A tyrosine stood on the face of a helix in a bacterial Asp23/Gls24 family envelope stress response protein, its ring available to an approaching partner. Beside the helix ran a strand with backbone groups free to pair. This surface was the target for a minibinder of 65 residues. All the structures and binding outcomes described here came from computation, and none was measured.

The target sequence, possibly one domain of the protein, was: MGDEERQIGTVKIDKEVLGTIARAAAKRVEGVHKIVTSLVGGIAQLIRKSPDAGIKVVVGEGEVSFELGVIVKYGVNIPEVTYKIQTAIKEEVEKMSGLKVTKVDVVVRGVYMEEKKGEKE

The starting binder was: MSEEKKLPELELVLIRKTENGQYVLVLYSRWKDGSENLVRVELDPEGMEEAYEQFKRFVEERRKQ

The two are predicted to dock like this:
């Protein structure tokens, strides 16, 4: 009888809800073009039939961590944008869920370039 | 006062080699509350060089306070 009532006596927030909060927070950061999977190219191709897999969420005891990929707009200061992403996710998730965010890992996968039409350089 | 405390206790810029032979730029930070953040940049060599300089300046300028 050593099992505790952790599942019974605790309100658990679904990983999908946490991921949705984190995704919304990240999308609001200036300089972010797109949120993408954190998995590297080859694996990402194989998982294409999971089209909205975006943010990896790991939930622990009162804690949560995230891993996400981003494509940033050309010309941004990458560390400033990624710092804002990490801060926004931490603040929103902690506020809305009460969990402690222990890690937000961000993978910058690419840079989106808004080309002037007809000029490729 | 409390705004000045929004810096991590440790920030490091690292370069790591992936299994596919490309280099990955990493910004690691650790905060007073024990939380850790990692940024990985996986860009072409030109983008990597620019990101590396940005990351170095970002860390150095914050520590000059």
């Amino acid at each position: 009888m050593g099992d505790e009532e952790r599942q019974i006596g605790t309100v658990k927030i679904d990983k999908e809800v946490l991921g949705t909060i984190a995704r919304a927070a990240a999308k609001r950061v200036e300089g972010v073009h797109k949120i993408v999977t954190s998995l590297v190219g080859g694996i990402a191709q194989l998982i294409r039939k999971s089209p909205d897999a975006g943010i990896k969420v790991v939930v622990g005891e009162g804690e949560v961590s995230f891993e996400l990929g981003v494509i940033v707009k050309y010309g941004v200061n990458i560390p400033e944008v990624t710092y804002k992403i990490q801060t926004a996710i931490k603040e929103e998730v902690e506020k809305m869920s009460g969990l402690k965010v222990t890690k937000v890992d961000v993978v910058v996968r690419g840079v989106y370039m808004e080309e002037k039409k007809g000029e490729k350089e | 006062m409390s705004e000045e405390k929004k810096l991590p206790e440790l920030e490091l810029v690292l370069i790591r080699k992936t299994e596919n032979g490309q280099y990955v730029l990493v910004l690691y930070s650790r905060w007073k509350d024990g939380s850790e953040n990692l940024v990985r940049v996986e860009l072409d060599p030109e983008g990597m060089e620019e990101a590396y300089e940005q990351f170095k300046r970002f860390v150095e300028e914050r520590r000059k306070q």

In the starting model, the binder's third strand paired with the target's strand from Thr102 to Val108. The binder's helix lay against the target's Ile78 and Pro79, and the tyrosine, Tyr83, met the binder's Trp31 and Phe58. Each round altered the best design so far. Every substituted residue below belongs to the binder, and its contact partners belong to the target.

The first round changed Asp33 to Phe, Glu36 to Ile, Asn37 to Tyr and Arg40 to Glu. Loop residue Asp33 had formed a salt bridge with Lys90. In the pairing strand, Glu36 and Asn37 had hydrogen-bonded to the backbone of Thr102 and Val104, and Arg40 had paired with Val106 and Val108 while reaching the charge of Glu67. The prediction put this variant far behind the starting design, and it was dropped. No reliable complex emerged. Removing the charge partners of Lys90 and Glu67 may have contributed, but no substitution could be singled out.

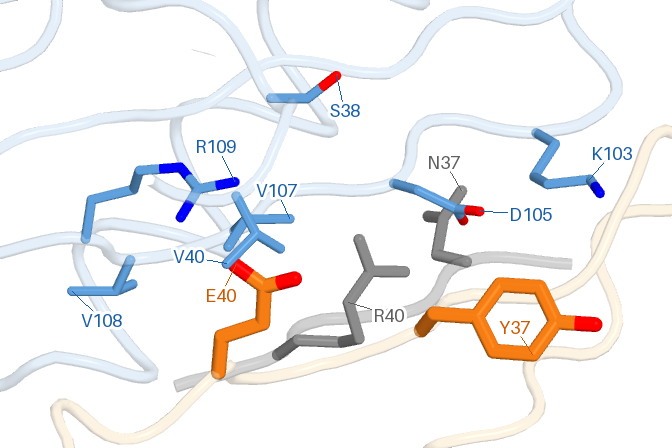
Arg40 to Glu and Asn37 to Tyr, overlaid on the earlier pose near the target's Lys103, Asp105 and Val107, with old side chains gray, new ones orange and target residues blue. Only one of the repeated predictions is pictured each time, with dashes for its possible hydrogen bonds; the text counts only contacts that most of the models share.

The second round changed Glu42 to Arg. This strand residue had paired with Val108, rested against Val107 and formed a salt bridge with Arg109. The variant looked like a far worse binder in the model and was set aside. Its position on the target became uncertain, probably because a positive charge now faced Arg109.

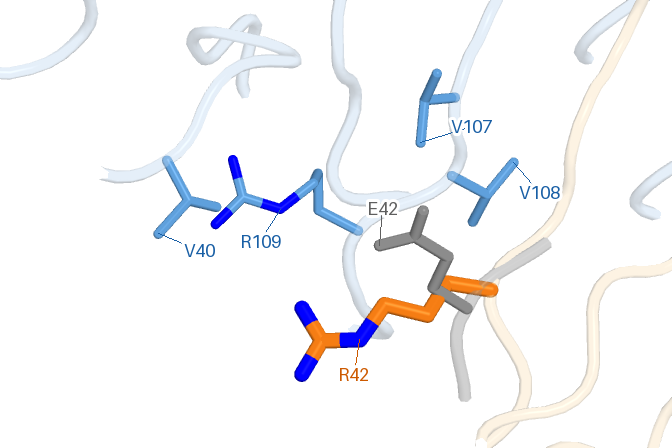
Glu42 to Arg, beside the target's Val107, Val108 and Arg109.

Next came Leu43 to Phe, in the loop after the pairing strand, where the leucine had touched Gly110 and Val111. With phenylalanine, predicted binding weakened, so leucine stayed. The ring kept those contacts and added Ile78, Val108 and Arg109, and new hydrogen bonds appeared along the strand. The contacts did not explain the decline: touching more of the target was no guarantee of a better fit.

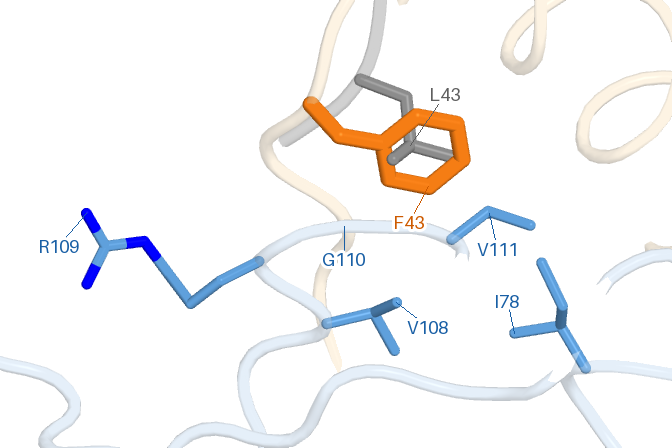
Leu43 to Phe, among the target's Ile78, Val108, Arg109, Gly110 and Val111.

The fourth round combined Glu36 to Lys with Val39 to Phe, both in the pairing strand. Glu36 had bonded to Thr102 through its backbone, and Val39 had nestled against Thr82. The variant was expected to trail the starting design badly and was discarded. The model found no dependable arrangement. A ring may have been too bulky beside Thr82, although the charge reversal could also have been responsible.

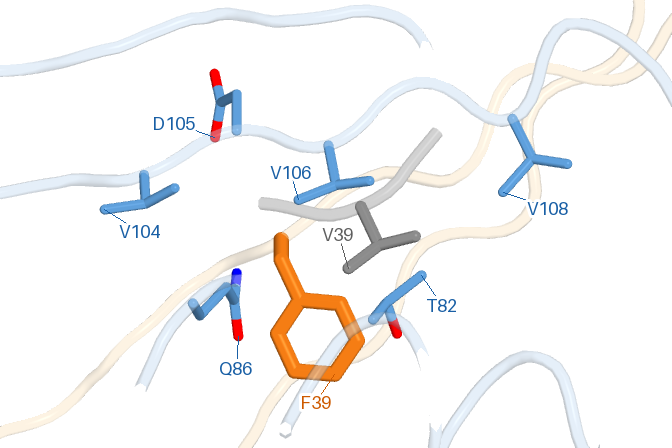
Val39 to Phe, near the target's Thr82, Gln86 and Val106.

The fifth round changed Lys6 to Trp, Asp33 to Glu, Leu43 to Ile and Phe55 to Tyr. Lys6 had grazed Tyr83, Asp33 had engaged Lys90 and Lys100, Leu43 had met Gly110 and Val111, and helix residue Phe55 had covered Ile78 and Pro79. This looked like a much poorer binder in the prediction and went no further. It could not be placed with confidence, although most of the substitutions were chemically conservative.

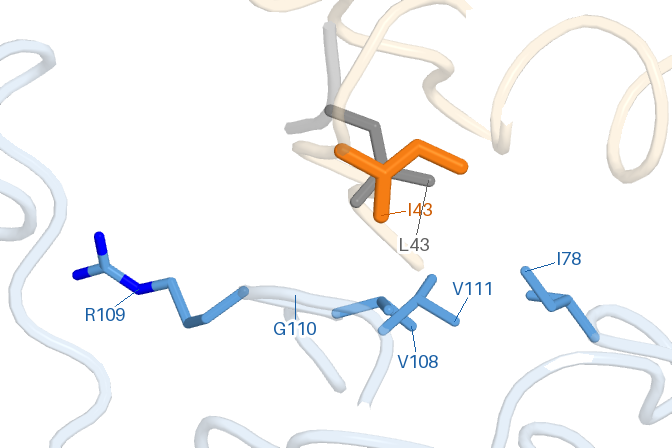
Leu43 to Ile, near the target's Ile78, Gly110 and Val111.

The sixth round changed Ser2 to Pro, Tyr23 to Phe, Tyr28 to Glu and Val41 to Ile. Only Val41, in the pairing strand, had touched the target consistently, at Val108. With these substitutions, computed binding fell sharply, and the starting design remained. No trustworthy pose formed. Isoleucine might have crowded Val108, or glutamate might have unsettled the binder's own sheet.

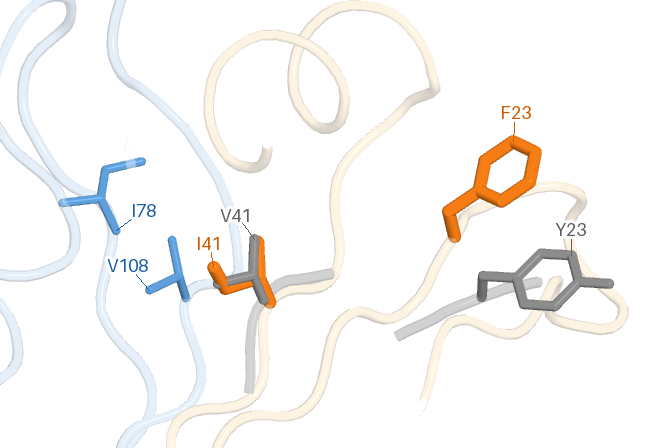
Val41 to Ile and Tyr23 to Phe, shown with the target's Ile78 and Val108.

The seventh round altered the helix with Phe55 to Met and Arg62 to Tyr. Phe55 had lain over Ile78 and Pro79, while Arg62 had only brushed Tyr83. The variant was predicted to finish well behind and was rejected. Its docking was unresolved. A flexible methionine may have covered that nonpolar patch less well than a ring, though its effect was not isolated.

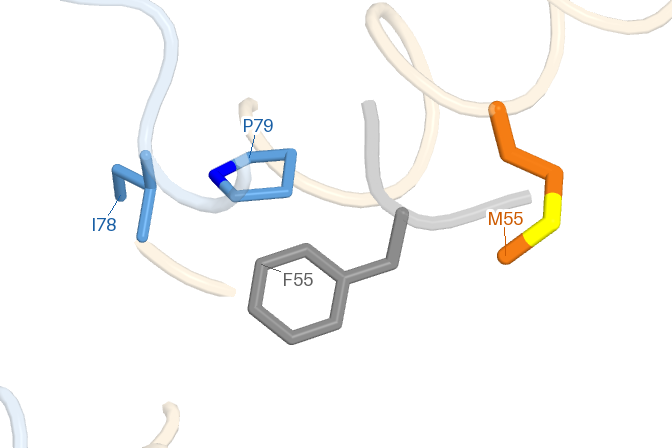
Phe55 to Met, overlaid on the earlier pose beside the target's Ile78 and Pro79.

The eighth round changed Leu38 to Ser and Glu42 to Gln. Leu38 had leaned on Asp105, with its backbone bonded to Gln86, Asp105 and Val106, and Glu42 had held the salt bridge to Arg109. The variant looked like a better binder in the model and became the best design so far. Ser38 kept the backbone bonds and added a hydrogen bond to Asp105, whose carboxylate plausibly suited a hydroxyl better than a hydrocarbon. Gln42 kept only the pairing with Val108. Neither could be credited alone, but the salt bridge was evidently dispensable here, suggesting that the earlier arginine had suffered from its own charge or size.

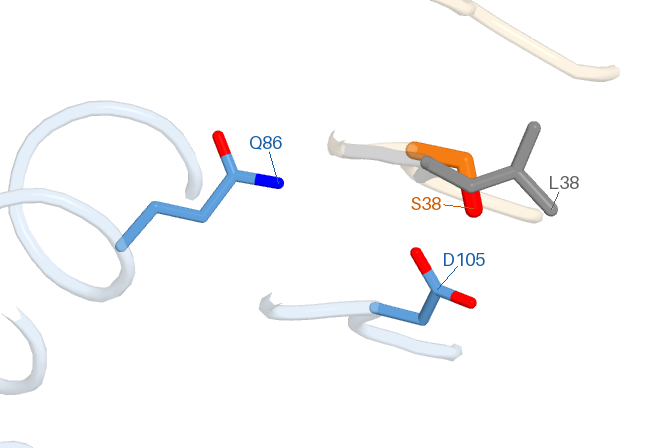
Leu38 to Ser, beside the target's Gln86 and Asp105.

The ninth round changed Ser38 to Asp, Gln54 to Glu, Phe55 to Val and Arg62 to Gln. Ser38 had bonded to Asp105, and Gln54 to the backbone of Val76 and Ile78. Phe55 had touched Pro79, and Arg62 had skimmed Tyr83. With this set, predicted binding weakened greatly, and it was abandoned. No credible complex remained. Aspartate would be expected to repel Asp105, and glutamate lacks the amide with which glutamine donates hydrogen bonds.

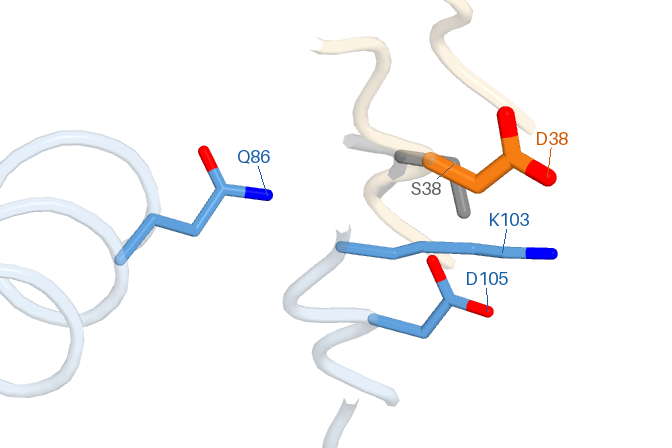
Ser38 to Asp, near the target's Gln86, Lys103 and Asp105.

The tenth round changed Glu36 to Leu, Val39 to Ile, Arg40 to Met and Arg62 to Gln. The strand residues had met Thr102, Thr82 and the stretch from Val106 to Val108, respectively. Arg40 had also bridged to Glu67, and Arg62 had lightly touched Tyr83. The variant was expected to fall far short of the best design so far and was not kept. The pose was again uncertain. As in the fourth round, position 39 had grown and Glu36 had gone, so the two could not be separated.

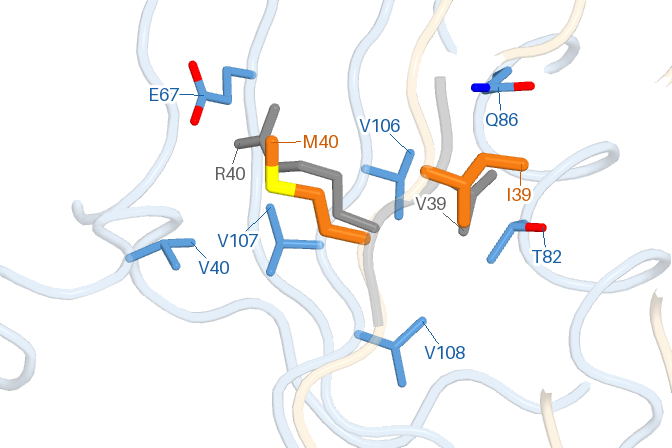
Arg40 to Met and Val39 to Ile, near the target's Glu67, Thr82 and Val107.

The eleventh round changed Pro8 to Val in the first strand, where proline had made no lasting target contact. The variant looked like a stronger binder in the prediction and was carried forward. Valine made no lasting contact either, but the binder's Leu7 now met Tyr83. Arg62 gained a salt bridge to Glu80, Glu61 came close to that same acid, and Arg40 lost its bridge to Glu67. Valine suits strands and restores the backbone NH that proline lacks, so it may have helped by adjusting the binder's own structure.

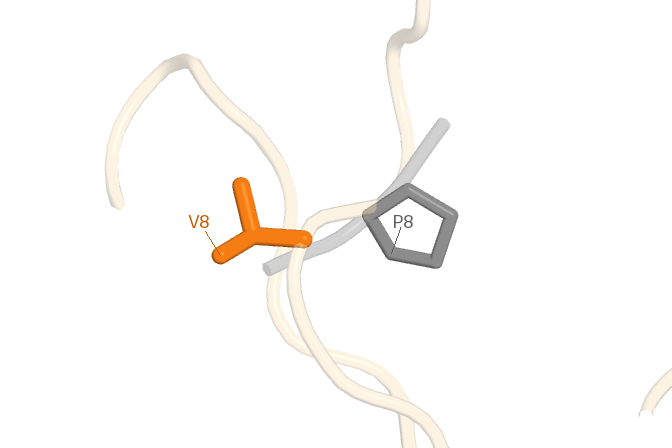
Pro8 to Val, with no target residue close enough to be drawn.

The twelfth round changed Ser38 to Gly, Arg40 to Gln, Leu43 to Gln and Phe58 to Met. Ser38 had bonded to Asp105, Arg40 had lain along Val107, Leu43 had covered Gly110 and Val111, and helix residue Phe58 had spanned Pro79, Glu80 and Tyr83. With these, modelled binding dropped steeply, and the variant was discarded. Strand pairing survived, but the serine's hydrogen bond vanished, Gln43 scarcely reached Val111 and Met58 retained only Pro79. The binder's Leu7 and Trp31 also lost contacts with the target helix. Backbone pairing apparently could not make up for the thinner packing.

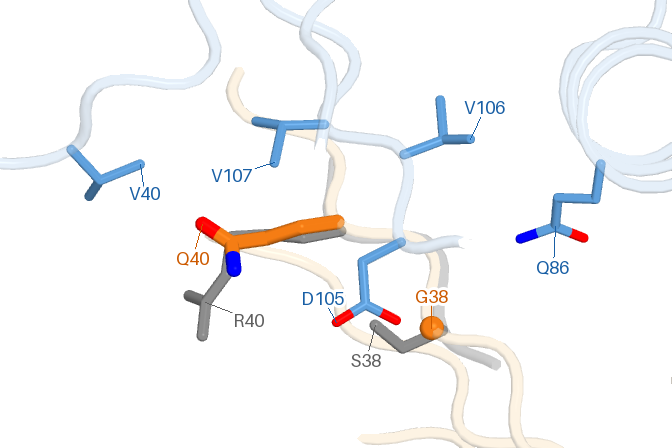
Ser38 to Gly and Arg40 to Gln, beside the target's Gln86, Asp105, Val106 and Val107.

The thirteenth round changed Ile15 to Thr, at a first-strand position without steady target contact. The prediction placed it about level with the best design so far, which was retained. Threonine also stayed clear of the target, and its similar branched shape probably preserved the strand.

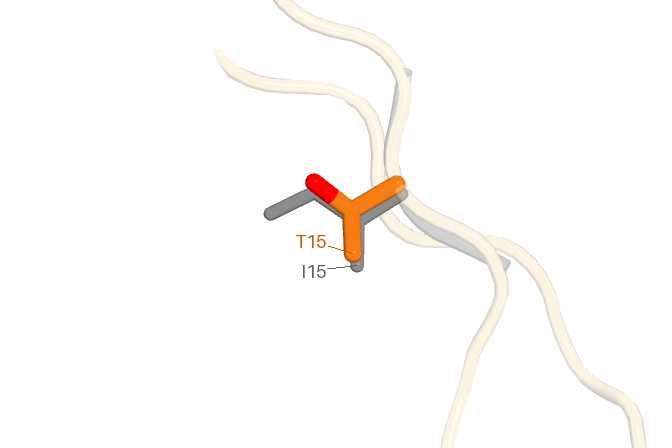
Ile15 to Thr, with no target residue within drawing range.

The fourteenth round changed Trp31 to Met and Asp33 to Gln. From the second strand, Trp31 had spread across Tyr83, Gln86, Thr87 and Lys90. Asp33 had bridged to Lys90 and bonded to Lys100 through the backbone, despite lying near Glu94. The variant looked like a far weaker binder in the model and was dropped. Met31 just grazed Lys90, and Gln33 held nothing steadily. The binder's Ser35 lost Lys90 and Thr102, and Phe58 lost Tyr83. The broad ring and the neighboring charge had probably anchored this region between them.

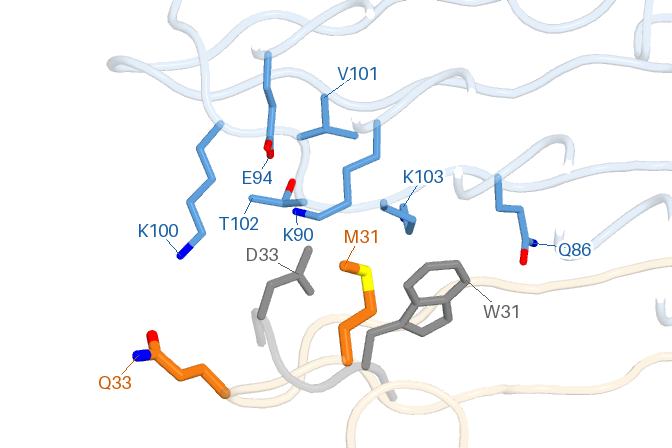
Trp31 to Met and Asp33 to Gln, near the target's Gln86, Lys90, Glu94 and Lys100.

The fifteenth round changed Thr18 to Pro, Asp44 to Glu, Glu61 to Arg and Arg62 to Lys. The first two sat in loops without steady target contact. On the helix, Glu61 had faced the like charge of Glu80, while Arg62 had formed a salt bridge with it. With this combination, predicted binding improved, giving a new best design so far. Arg61 took over the bridge, Lys62 only brushed Tyr83, and the loop residues still made no stable contact. Relief of repulsion at Glu80 was a likely reason, though it was not tested alone.

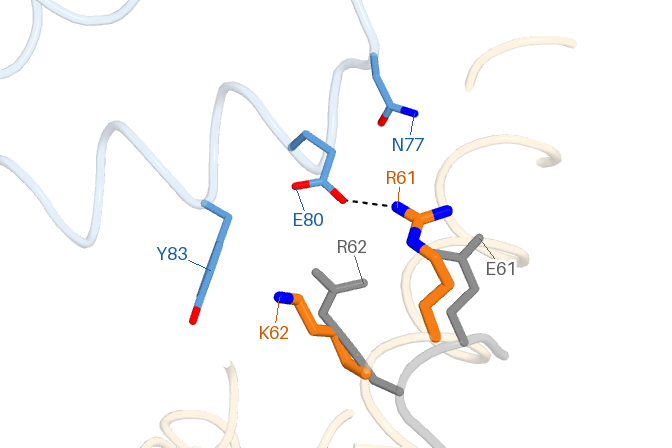
Glu61 to Arg and Arg62 to Lys, near the target's Asn77, Glu80 and Tyr83.

The sixteenth round changed Leu7 to Val, Arg40 to Gln, Gln54 to Met and Phe55 to Gly. Leu7 had touched Tyr83, Arg40 had lain along Val107, Gln54 had bonded to the backbone of Val76 and Ile78, and Phe55 had covered Ile78 and Pro79. The variant was predicted to rank far below the best design so far and was rejected. Val7 and Gln40 kept their predecessors' contacts. Met54 still touched Asn77 and Pro79 but lost the hydrogen bonds, and Gly55 hardly reached Pro79. These losses pointed toward the binder's helix, which glycine may also have destabilized.

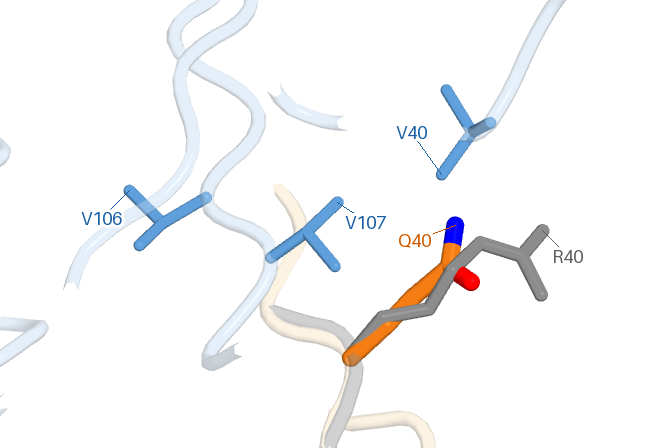
Arg40 to Gln, beside the target's Val40, Val106 and Val107.

The seventeenth round changed Glu4 to Trp, Asp33 to Tyr, Arg40 to Lys and Phe55 to Ser. Glu4 had skimmed Tyr83, Asp33 had engaged Lys90 and Lys100, Arg40 had rested against Val107, and Phe55 had lain over Ile78 and Pro79. The prediction showed a much worse binder, which was set aside. Trp4 reached Thr87, but Tyr33 lost the salt bridge, Lys40 kept only its backbone pairing and Ser55 made only glancing contact with Pro79. The new contact presumably could not offset these losses.

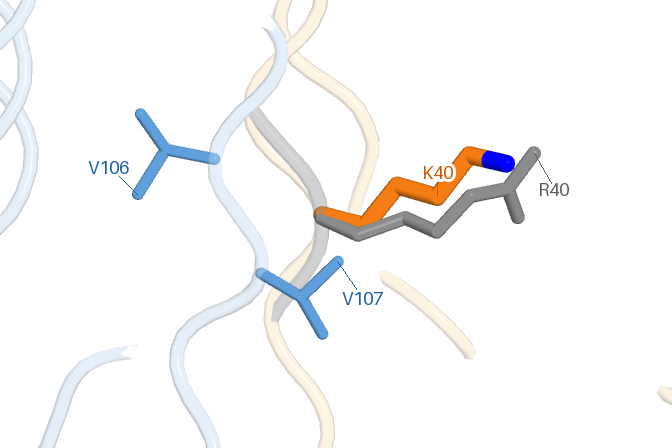
Arg40 to Lys, beside the target's Val106 and Val107.

The eighteenth round changed Lys64 to Ala near the end of the helix, where lysine had no persistent target contact. With alanine, computed binding held about steady, and the substitution was not adopted. Alanine likewise stayed off the target and probably left the helix intact.

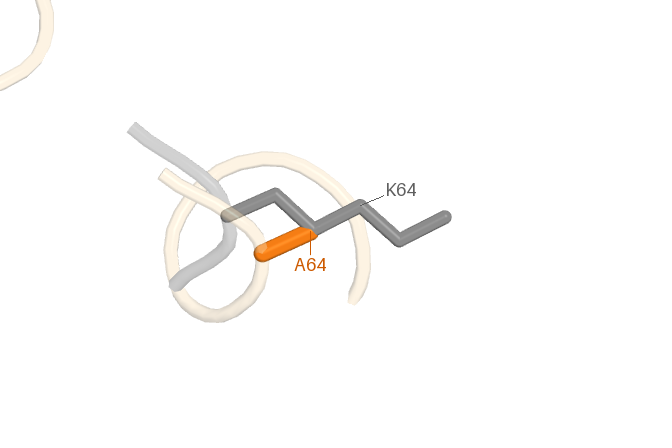
Lys64 to Ala, with no target residue near enough to be shown.

The best design overall came from the fifteenth round. It carried Val8, Pro18, Ser38, Gln42, Glu44, Arg61 and Lys62, and was predicted to bind far better than the start, through a confidently modelled interface.

Its sequence was: MSEEKKLVELELVLIRKPENGQYVLVLYSRWKDGSENSVRVQLEPEGMEEAYEQFKRFVERKRKQ

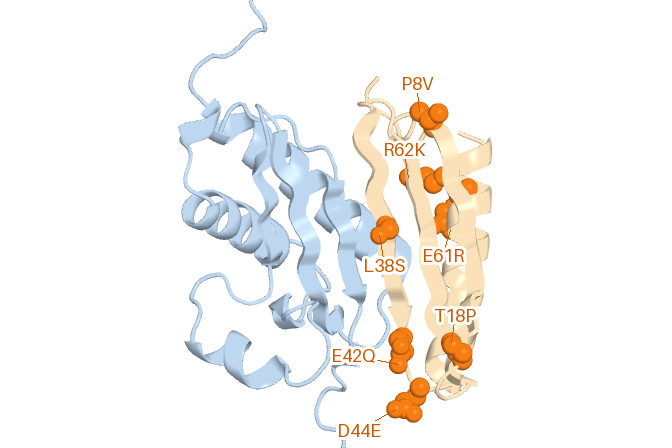
The whole final complex, with the target pale blue, the binder pale orange and the side chains that differ from the start shown as orange spheres.

The predictions favored a binder strand, positions 36 to 42, paired with the target's Thr102 to Val108. Along it they favored a small hydrogen-bond donor at 38 facing Asp105, compact valines at 39 and 41, arginine at 40 along Val107, and neutral glutamine at 42, followed by leucine at 43. Against the target helix, the preferred design placed Leu7, Trp31 and Phe58 around Tyr83, Phe55 over Ile78 and Pro79, and the amide of Gln54 toward the nearby backbone. It set an acid at 33 against Lys90 and a base at 61 against Glu80, and used valine in place of proline at 8.

The clearest things to avoid, each tested alone, were arginine at 42 and phenylalanine at 43. Evidence from combined substitutions, and therefore less certain, also argued against an acid facing Asp105, larger side chains at 39 and 41, and replacing Asp33, Arg40, Gln54 or the aromatic residues at 31, 55 and 58.